Mutating a minibinder against a bacterial methyltransferase FkbM domain-containing protein

Target sequence: MKLHNIKLLRQLFLPLFSKINPGNITINHHWTGERLLLHSFKHKGYWFYGKNRERKTMELAAKLIRENDTIVEIGGHIGYLSLYFSSLVKGGKVYVFEPAYNNLPYLKENLKTKENVVVIEKGVGSCNTHLPFYVENLTGQNNSFIINFPGYQKNKENAFYQEKNDVDEILVEVVKLDDFVEQMNIVPNFIKVDVEGFEFEVIKGMLCTLENFHPILMIEVQDNFEPIYQMMKKYGYKMLDENLNIINSHERLWMNTFFLHQDAHYKILNNLNIPS

Starting minibinder: SDDNYEEIKETLKKAEKVVKKLKRENDPDNKELIKFMKKMIKFVAKYLELMEENNGDGGPPTFDFGDDDDEDEDEEEEFDDLLDDFFFDVFDD

A model of the two together, with the target as the first chain:
């Protein structure tokens, strides 16, 4: 977008938005039609963008998830994806992990009527512990166990104002997914991971789950590309982007990557025309 | 109050006129600008409807943007930086 067009936008719309401040609003969820509570400014992407922004990814997930599946979502945010998963697994169950105080009120409200969803107010990592967690207060989308994660730095550099408390450090309970899976006596069929750079620590905590149950994974890979690629390859996984292109190197590993086990998901891969 | 309402209404009309002009010019370089302006106009227009209704519910207002009103589907535009700049400059609460 050209620089002088940005000036035009500001001249037209800044006076409007300085006079309105709706705070929290409700929209109809783009995929389920259900009520979604969000903050009009902090969560603006959900009302500004429509269904098409993530359509390929959402439609591929719907092809891979069956109505009786158990889903584990790690990084629930405000529950946008949790609602979608809940609607896909009407005969199954969704376990949602979200530790952040700035997300949990929205997540809990958005999921309060969903009988097939369990919210766990904890992080997920390589061991059972308590870790410092960094809550990003500009957008609420870049909370992380990793201080100065690139998504946070980008938003901080773009912000017009800077507050002393734009990132809060809190102590968060972290669980190892393998221990949770055993304790709850569940069989995860599909695991979503979106943890802003902590993905490899999450993976290291689920190695028994990978070996015993071969879940399908959808991971927003943002760091540790080579370790993640090598680990998942070692456990027999093929890696696909949202366009069903096979990812054959860690340099091509990017954001929403789908992981299917070469043996356990052979029939699914065949139906998608992916070579085994 | 009423003064704010009328100012918002007048500015919304100006923004709508700008969008109409940009559409008539049919310059492909303005496609993203037009999409951004349309979304902002929808947001403001919905806010005006809520002000007219004088609803005393006290709960969060419902903004129904509808997915079927998209004239430009398959939009993969990256407005995140512009949205962040725009909203953080206007609101700091």
């Amino acid at each position: 977008m050209k620089l002088h067009n940005i000036k035009l936008l500001r001249q037209l719309f800044l006076p409007l938005f300085s006079k309105i401040n709706p705070g929290n609003i409700t929209i109809n969820h783009h995929w389920t039609g259900e009520r979604l509570l969000l903050h009009s400014f902090k969560h603006k992407g959900y009302w500004f963008y429509g269904k098409n922004r993530e359509r390929k990814t959402m439609e591929l997930a719907a092809k891979l998830i069956r109505e009786n599946d158990t889903i584990v979502e790690i990084g629930g945010h405000i529950g946008y994806l949790s609602l979608y998963f809940s609607s896909l697994v009407k005969g199954g169950k969704v376990y949602v992990f979200e530790p952040a105080y700035n997300n949990l009120p929205y997540l809990k409200e958005n999921l309060k009527t969903k009988e097939n969803v369990v919210v766990i107010e904890k992080g997920v990592g390589s061991c059972n512990t308590h870790l410092p967690f960094y809550v990003e207060n500009l957008t609420g989308q870049n909370n992380s166990f990793i201080i100065n994660f690139p998504g946070y730095q980008k938003n901080k550099e773009n912000a017009f104002y800077q507050e002393k408390n734009d990132v809060d450090e809190i102590l968060v309970e972290v669980v190892k997914l393998d221990d949770f899976v055993e304790q709850m006596n569940i069989v995860p069929n599909f695991i979503k991971v979106d943890v802003e750079g902590f993905e490899f620590e999450v993976i290291k905590g689920m190695l028994c789950t990978l070996e015993n149950f071969h879940p399908i994974l959808m991971i927003e890979v943002q760091d540790n590309f080579e370790p993640i690629y090598q680990m998942m390859k070692k456990y027999g996984y093929k890696m696909l982007d949202e366009n069903l292109n096979i990812i054959n190197s860690h340099e091509r590993l990017w954001m929403n990557t789908f992981f299917l086990h070469q043996d356990a998901h052979y029939k699914i891969l065949n139906n998608l025309n992916i070579p085994s | 109050s009423d003064d704010n309402y009328e100012e918002i209404k007048e500015t919304l009309k100006k923004a709508e006129k700008v969008v109409k002009k940009l559409k008539r010019e049919n310059d492909p370089d303005n496609k993203e600008l037009i999409k951004f302006m349309k979304k902002m106009i929808k947001f403001v227009a919905k806010y005006l409807e809520l002000m007219e209704e004088n609803n005393g519910d006290g709960g969060p207002p419902t903004f129904d943007f509808g997915d079927d009103d998209d004239e430009d589907e398959d939009e993969e535009e990256e407005f995140d930086d512009l949205l962040d700049d725009f909203f953080f400059d206007v609101f700091d609460d």

All structures and binding outcomes here are computer predictions, and none has been measured in an experiment.

1. The first parent, or best design so far, is the starting minibinder. Its T11, in helix 1, touches target L16, while F43, in helix 2, lies against target F17, I20, P22, S40 and W47. Would T11A with F43Y be a predicted gain or loss for binding? Prediction: A loss. The mutant has no reliable pose. Tyrosine may push a hydroxyl into mostly nonpolar surroundings, though the smaller alanine could also be responsible.

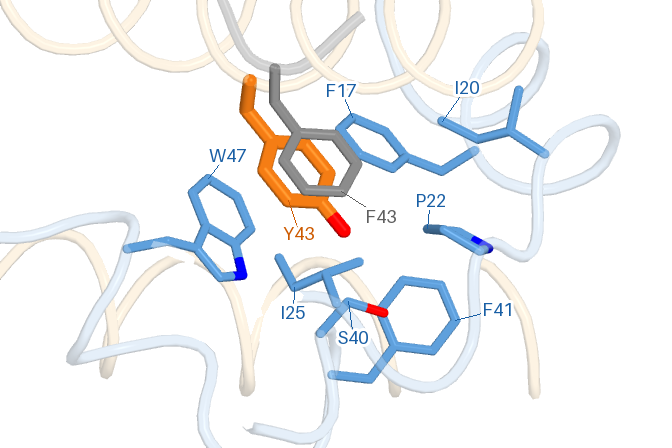
F43Y, overlaid on the parent's pose, is shown near target F17, I20, P22 and W47, with the old side chain gray, the new one orange and target residues blue. Each close-up shows one of several predicted models, with close polar atoms joined by dashes; the text goes by what most predictions agree on, which may be fewer bonds.

2. Binder Y47, in helix 2, rests on target I20 and P22. Binder F79, in a loop, touches target M1, F48 and Y49 and hydrogen-bonds to Y49 through its backbone. Determine whether predicted binding rises after Y47F and F79Y. Prediction: No, it falls. F47 keeps both partners, but Y79 loses M1 and the hydrogen bond. That points tentatively to position 79, although neither mutation is tried alone.

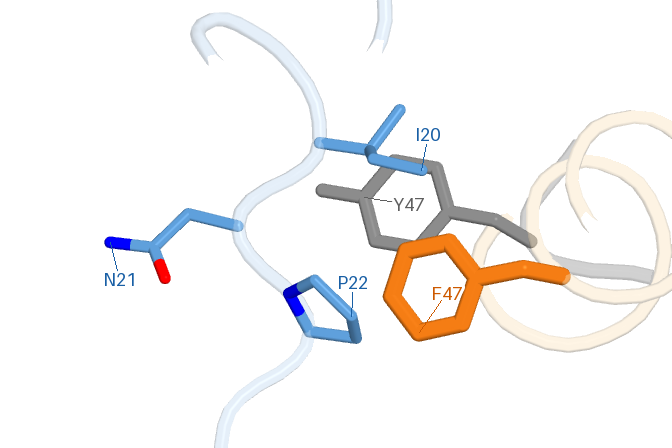
Y47F is shown beside target I20, N21 and P22.

3. Binder M40, in helix 2, nestles among target F13, F17, W47 and F48, and L83, in helix 3, meets target K44, F48 and Y49. Can the M40G, L83Y mutant out-bind the parent in the model? Prediction: No, it falls far short. No dependable pose emerges. Glycine removes a side chain from an aromatic cluster and tends to loosen helices, while tyrosine may crowd the leucine's space.

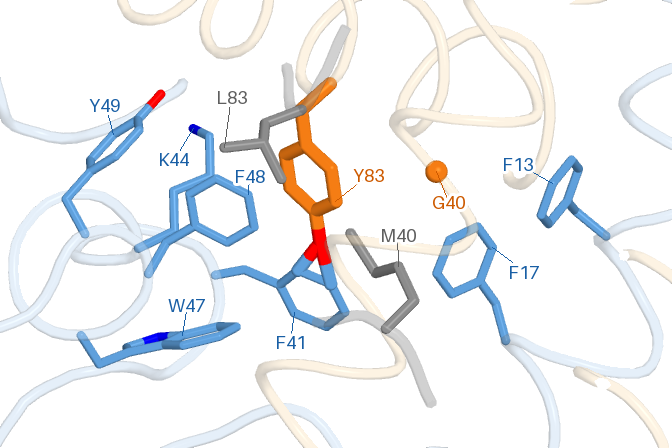
L83Y and M40G are shown with target F13, F17, K44, W47, F48 and Y49.

4. Binder F36, in helix 2, contacts target L9 and F48, and F88, in helix 3, contacts target L138, T139 and Y161. Is the F36Y, F88E mutant a stronger or weaker predicted binder than the parent? Prediction: Neither, it is about on par. The pose shifts, leaving Y36 on target M1 and E88 on L138. New contacts, such as binder F43 with target K44, may offset those lost. The parent is retained.

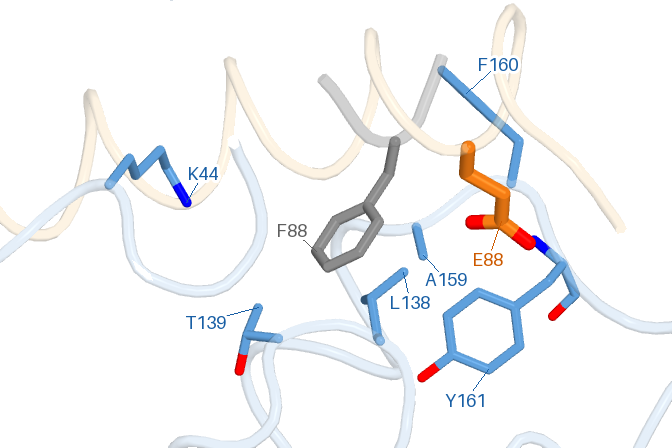
F88E is shown near target L138, T139 and Y161.

5. In helix 2, binder F43 touches target F17, I20, P22, S40 and W47, and V44 touches target L16 and F17. Would F43N with V44A be a gain or a loss in the model? Prediction: A large loss. The complex cannot be placed with confidence. Both side chains shrink and one turns polar, probably leaving the hydrophobic surface around target F17 poorly covered.

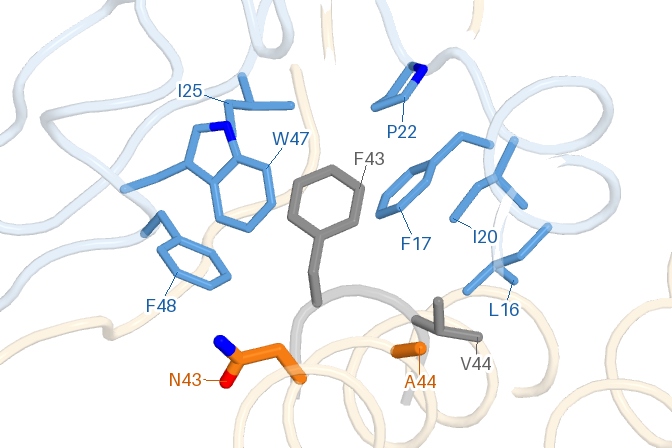
F43N and V44A are shown with target L16, F17, I20, P22 and W47.

6. Binder I41, in helix 2, leans on target F13, and F86, in helix 3, on target F13, L14 and F17. Determine whether computed binding rises after I41V and F86L. Prediction: Yes, it rises. V41 has no persistent contact, while L86 keeps the old partners and adds target R10. Binder D85 replaces D89 in a salt bridge to R10, and binder T62 gains a hydrogen bond to target T26. Leucine may fit this hydrophobic spot more comfortably, but the credit cannot be divided. Both mutations pass into the new parent.

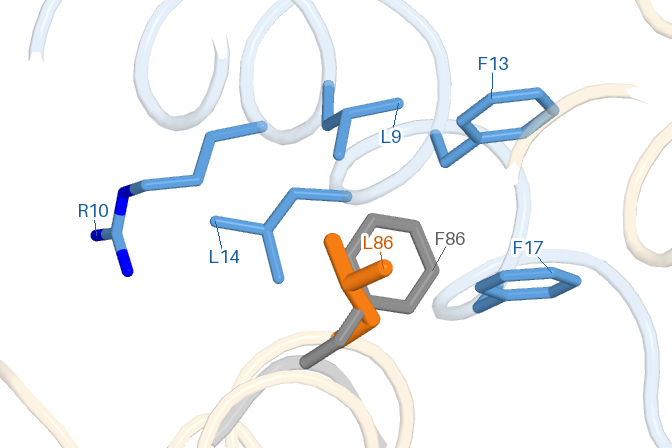
F86L is shown among target R10, F13, L14 and F17.

7. Binder D70, in a loop, only grazes target N52, whereas L83 sits against target K44, F48 and Y49. Can the D70R, L83P mutant out-bind the parent in the model? Prediction: No, it falls far short. No trustworthy pose is found. Proline is the likelier cause, since it lacks the backbone NH used in helical hydrogen bonds and displaces a well-packed leucine.

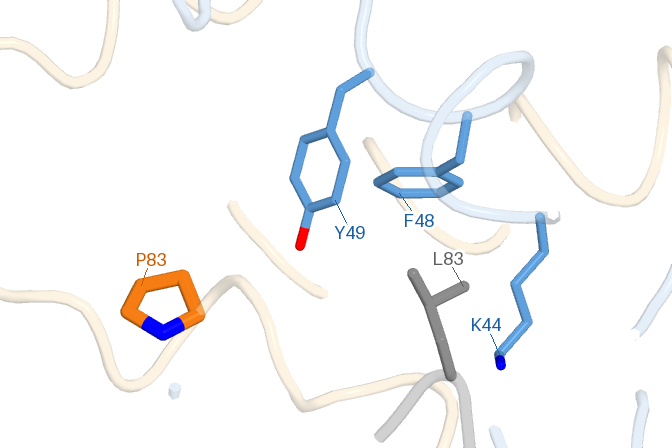
L83P, overlaid on the parent's pose, is shown with target K44, F48 and Y49.

8. Binder V18, in helix 1, brushes target L8, and loop residue D29 forms a salt bridge with target K2. Is the V18L, D29N mutant expected to be stronger or weaker than the parent? Prediction: Neither, it is roughly level. L18 still just reaches L8, and neutral N29 only skims target K2 and N5. The lost bridge may matter little, or be offset as binder D89 pairs with target R10 again. Neither mutation is kept.

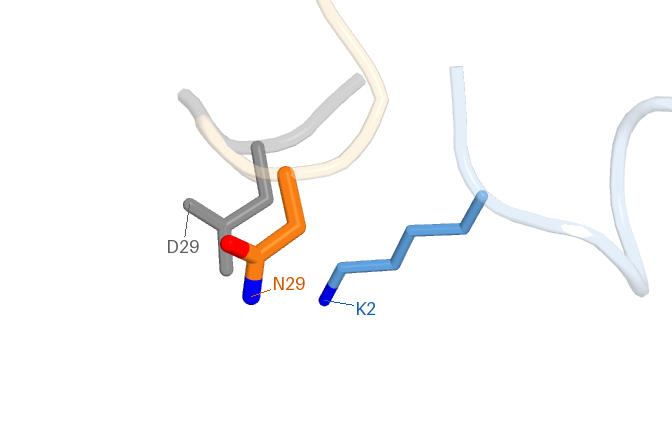
D29N is shown beside target K2.

9. Binder loop residue P61 rests on target I25 and makes a backbone-to-backbone hydrogen bond with target T26. Binder L86 touches target R10, F13, L14 and F17. Would P61G with L86H be a predicted gain or loss? Prediction: A large loss. The mutant's placement is uncertain. Glycine may make the loop too flexible to lie along the target strand, and polar histidine probably suits this greasy site less than leucine or phenylalanine.

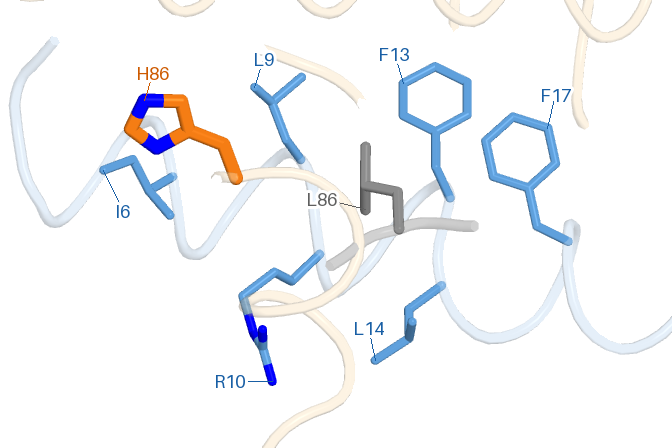
L86H, overlaid on the parent's pose, is shown among target R10, F13, L14 and F17.

10. Binder F87, in helix 3, fits among target F17, F41, K44 and W47. Determine whether predicted binding rises after F87Y alone. Prediction: No, it falls. The pose shifts, Y87 touches target P22 and F41, and binder F36 and K39 lose their contacts with target F48. The only chemical difference is a hydroxyl, which is probably costly to bury in this largely aromatic site.

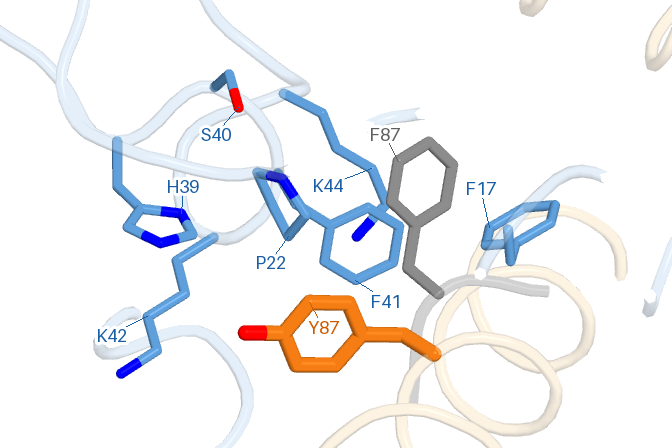
F87Y is shown with target F17, P22, F41 and K44.

11. Binder F36 lies on target L9 and F48, while loop residue E78 makes glancing contact with target Y49 and R53. Can the F36H, E78G mutant out-bind the parent in the model? Prediction: No, it falls short. In a shifted pose, H36 meets target M1, G78 has no lasting partner, and binder M40 loses target W47. Y36 moved similarly in mutant 4 without a net penalty, so the move alone does not explain this result.

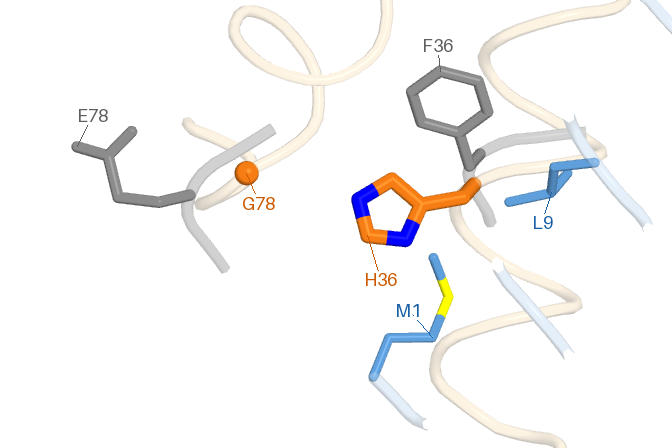
F36H and E78G are shown with target M1 and L9, with the parent overlaid on the mutant's pose.

12. Binder T11 touches target L16, and E78 lies just within reach of target Y49 and R53. Is the T11D, E78D mutant a stronger or weaker predicted binder than the parent? Prediction: Stronger. D11 keeps L16 and adds a salt bridge to target K19, while D78 only brushes Y49. Binder I8, V18 and V41 also pick up target K19, L12 and F13, respectively. The charge pair plausibly steadies helix 1, though T11D is not tested alone. Both mutations join the parent.

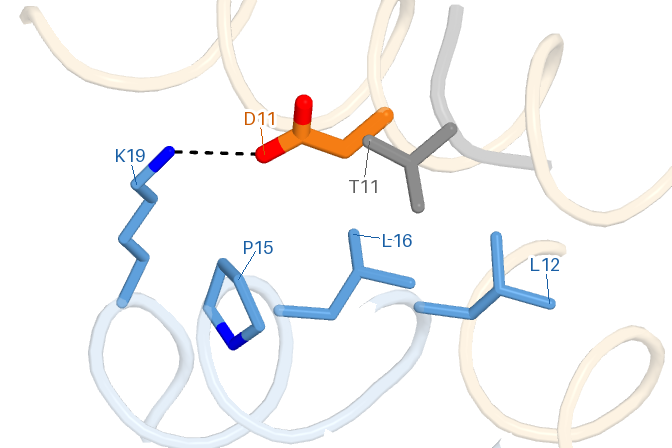
T11D is shown near target L16 and K19.

13. Binder loop residue F63 covers target I25, and its backbone hydrogen-bonds to that of target T26. Would F63L be a gain or a loss in the model? Prediction: A large loss. L63 makes no stable contact, the pose shifts, and binder F36 leaves target L9 and F48. Leucine has the same backbone groups, so the broad aromatic ring may be what holds this loop against the strand.

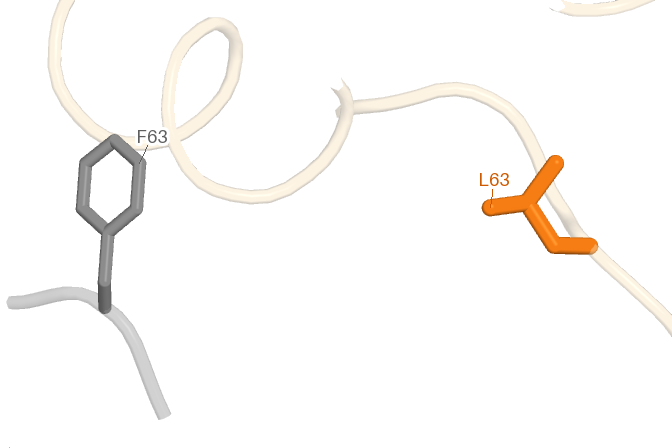
F63L is shown with the parent overlaid on the mutant's pose and no target residue near enough to draw.

14. Binder K46, in helix 2, has no consistent contact with the target. Determine whether computed binding rises after K46M. Prediction: Yes, it rises. M46 makes no consistent contact either. Elsewhere, binder L33 gains target M1 and binder V90 loses target N158, which hardly explains the improvement. Removing a positive charge might help indirectly against this basic target surface. K46M is carried into the parent.

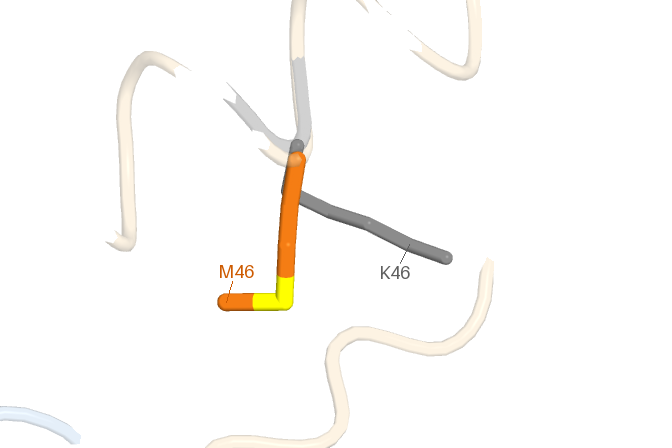
K46M is shown with no target residue near enough to draw.

15. In this updated parent, binder F87 still contacts target F17, F41, K44 and W47. Can F87Y now out-bind the parent in the model? Prediction: No, it falls far short. Y87 retains F41 and K44 but loses F17 and W47, and binder F43 loses target F41. A second background thus suggests that the site is poorly suited to a hydroxyl.

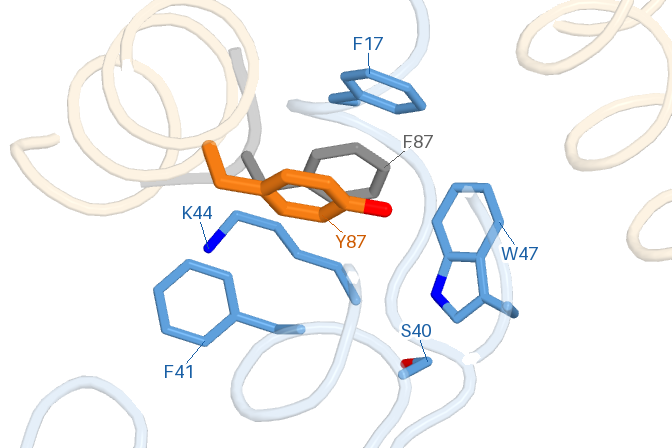
F87Y is shown with target F17, F41, K44 and W47.

16. Binder F87 has those same partners, and nearby loop residue D89 touches target L14. Is the F87Y, D89S mutant expected to be stronger or weaker than the parent? Prediction: Weaker. Y87 keeps all of phenylalanine's partners this time, S89 moves to target F160, and binder F43 loses target I20 and F41. Even with its contacts intact, tyrosine may pay to shed water from its hydroxyl or may disturb its neighbors.

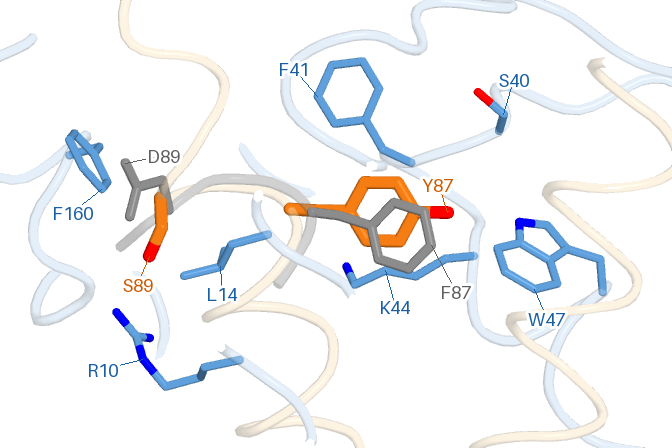
F87Y and D89S are shown with target L14, F41, K44, W47 and F160.

17. Binder M37, in helix 2, contacts target L9 and F13, while F87 sits among target F17, F41, K44 and W47. Would M37L with F87Y be a predicted gain or loss? Prediction: A large loss. L37 keeps both partners, but Y87 holds only F41, and binder D85 loses its salt bridge to target R10. F87Y alone fares similarly on this parent, so M37L need not be harmful.

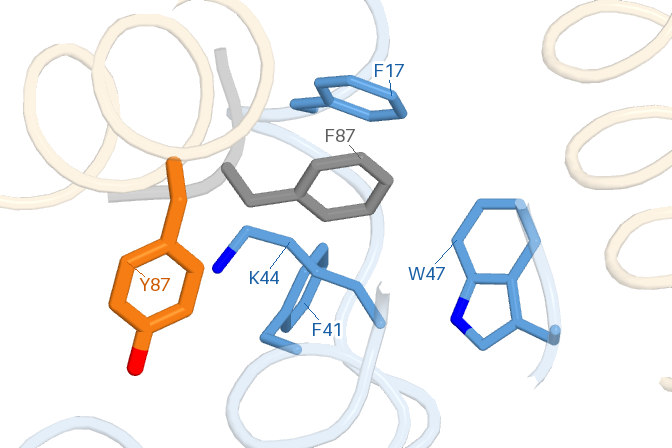
F87Y is shown beside target F17, F41, K44 and W47.

The best design overall is mutant 14, which carries T11D, I41V, K46M, E78D and F86L. It is predicted to bind far better than the starting minibinder, with a confidently modelled interface.

Final minibinder: SDDNYEEIKEDLKKAEKVVKKLKRENDPDNKELIKFMKKMVKFVAMYLELMEENNGDGGPPTFDFGDDDDEDEDEEEDFDDLLDDLFFDVFDD

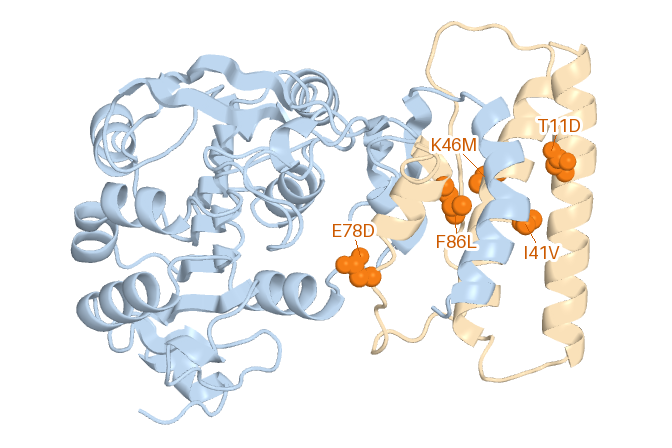
The whole final complex is shown with the target pale blue, the binder pale orange and the side chains that differ from the start as orange spheres.

The predictions favor a binder that covers the target's hydrophobic surface around F13, L16, F17, F41, W47 and F48 with well-fitted nonpolar side chains. Binder helix 2 supplies M40, F43 and V44, and helix 3 supplies L83, L86 and F87. In the loops, P61 and F63 lie along the target strand at I25 and T26, and F79 meets target F48 and Y49. Phenylalanine at binder positions 63 and 87 has the clearest support, because single mutations at each lower predicted binding.

Around this core, the modelled interface pairs acids with basic target residues: binder D11 with K19, D84 with K44 and D85 with R10. Methionine is favored over lysine at binder position 46, despite making no steady contact.

The predictions argue against tyrosine at binder position 87 and leucine at 63. With less certainty, since the evidence comes from paired mutations, they also disfavor glycine at 40 or 61, tyrosine or asparagine at 43, tyrosine or proline at 83, and histidine at 86.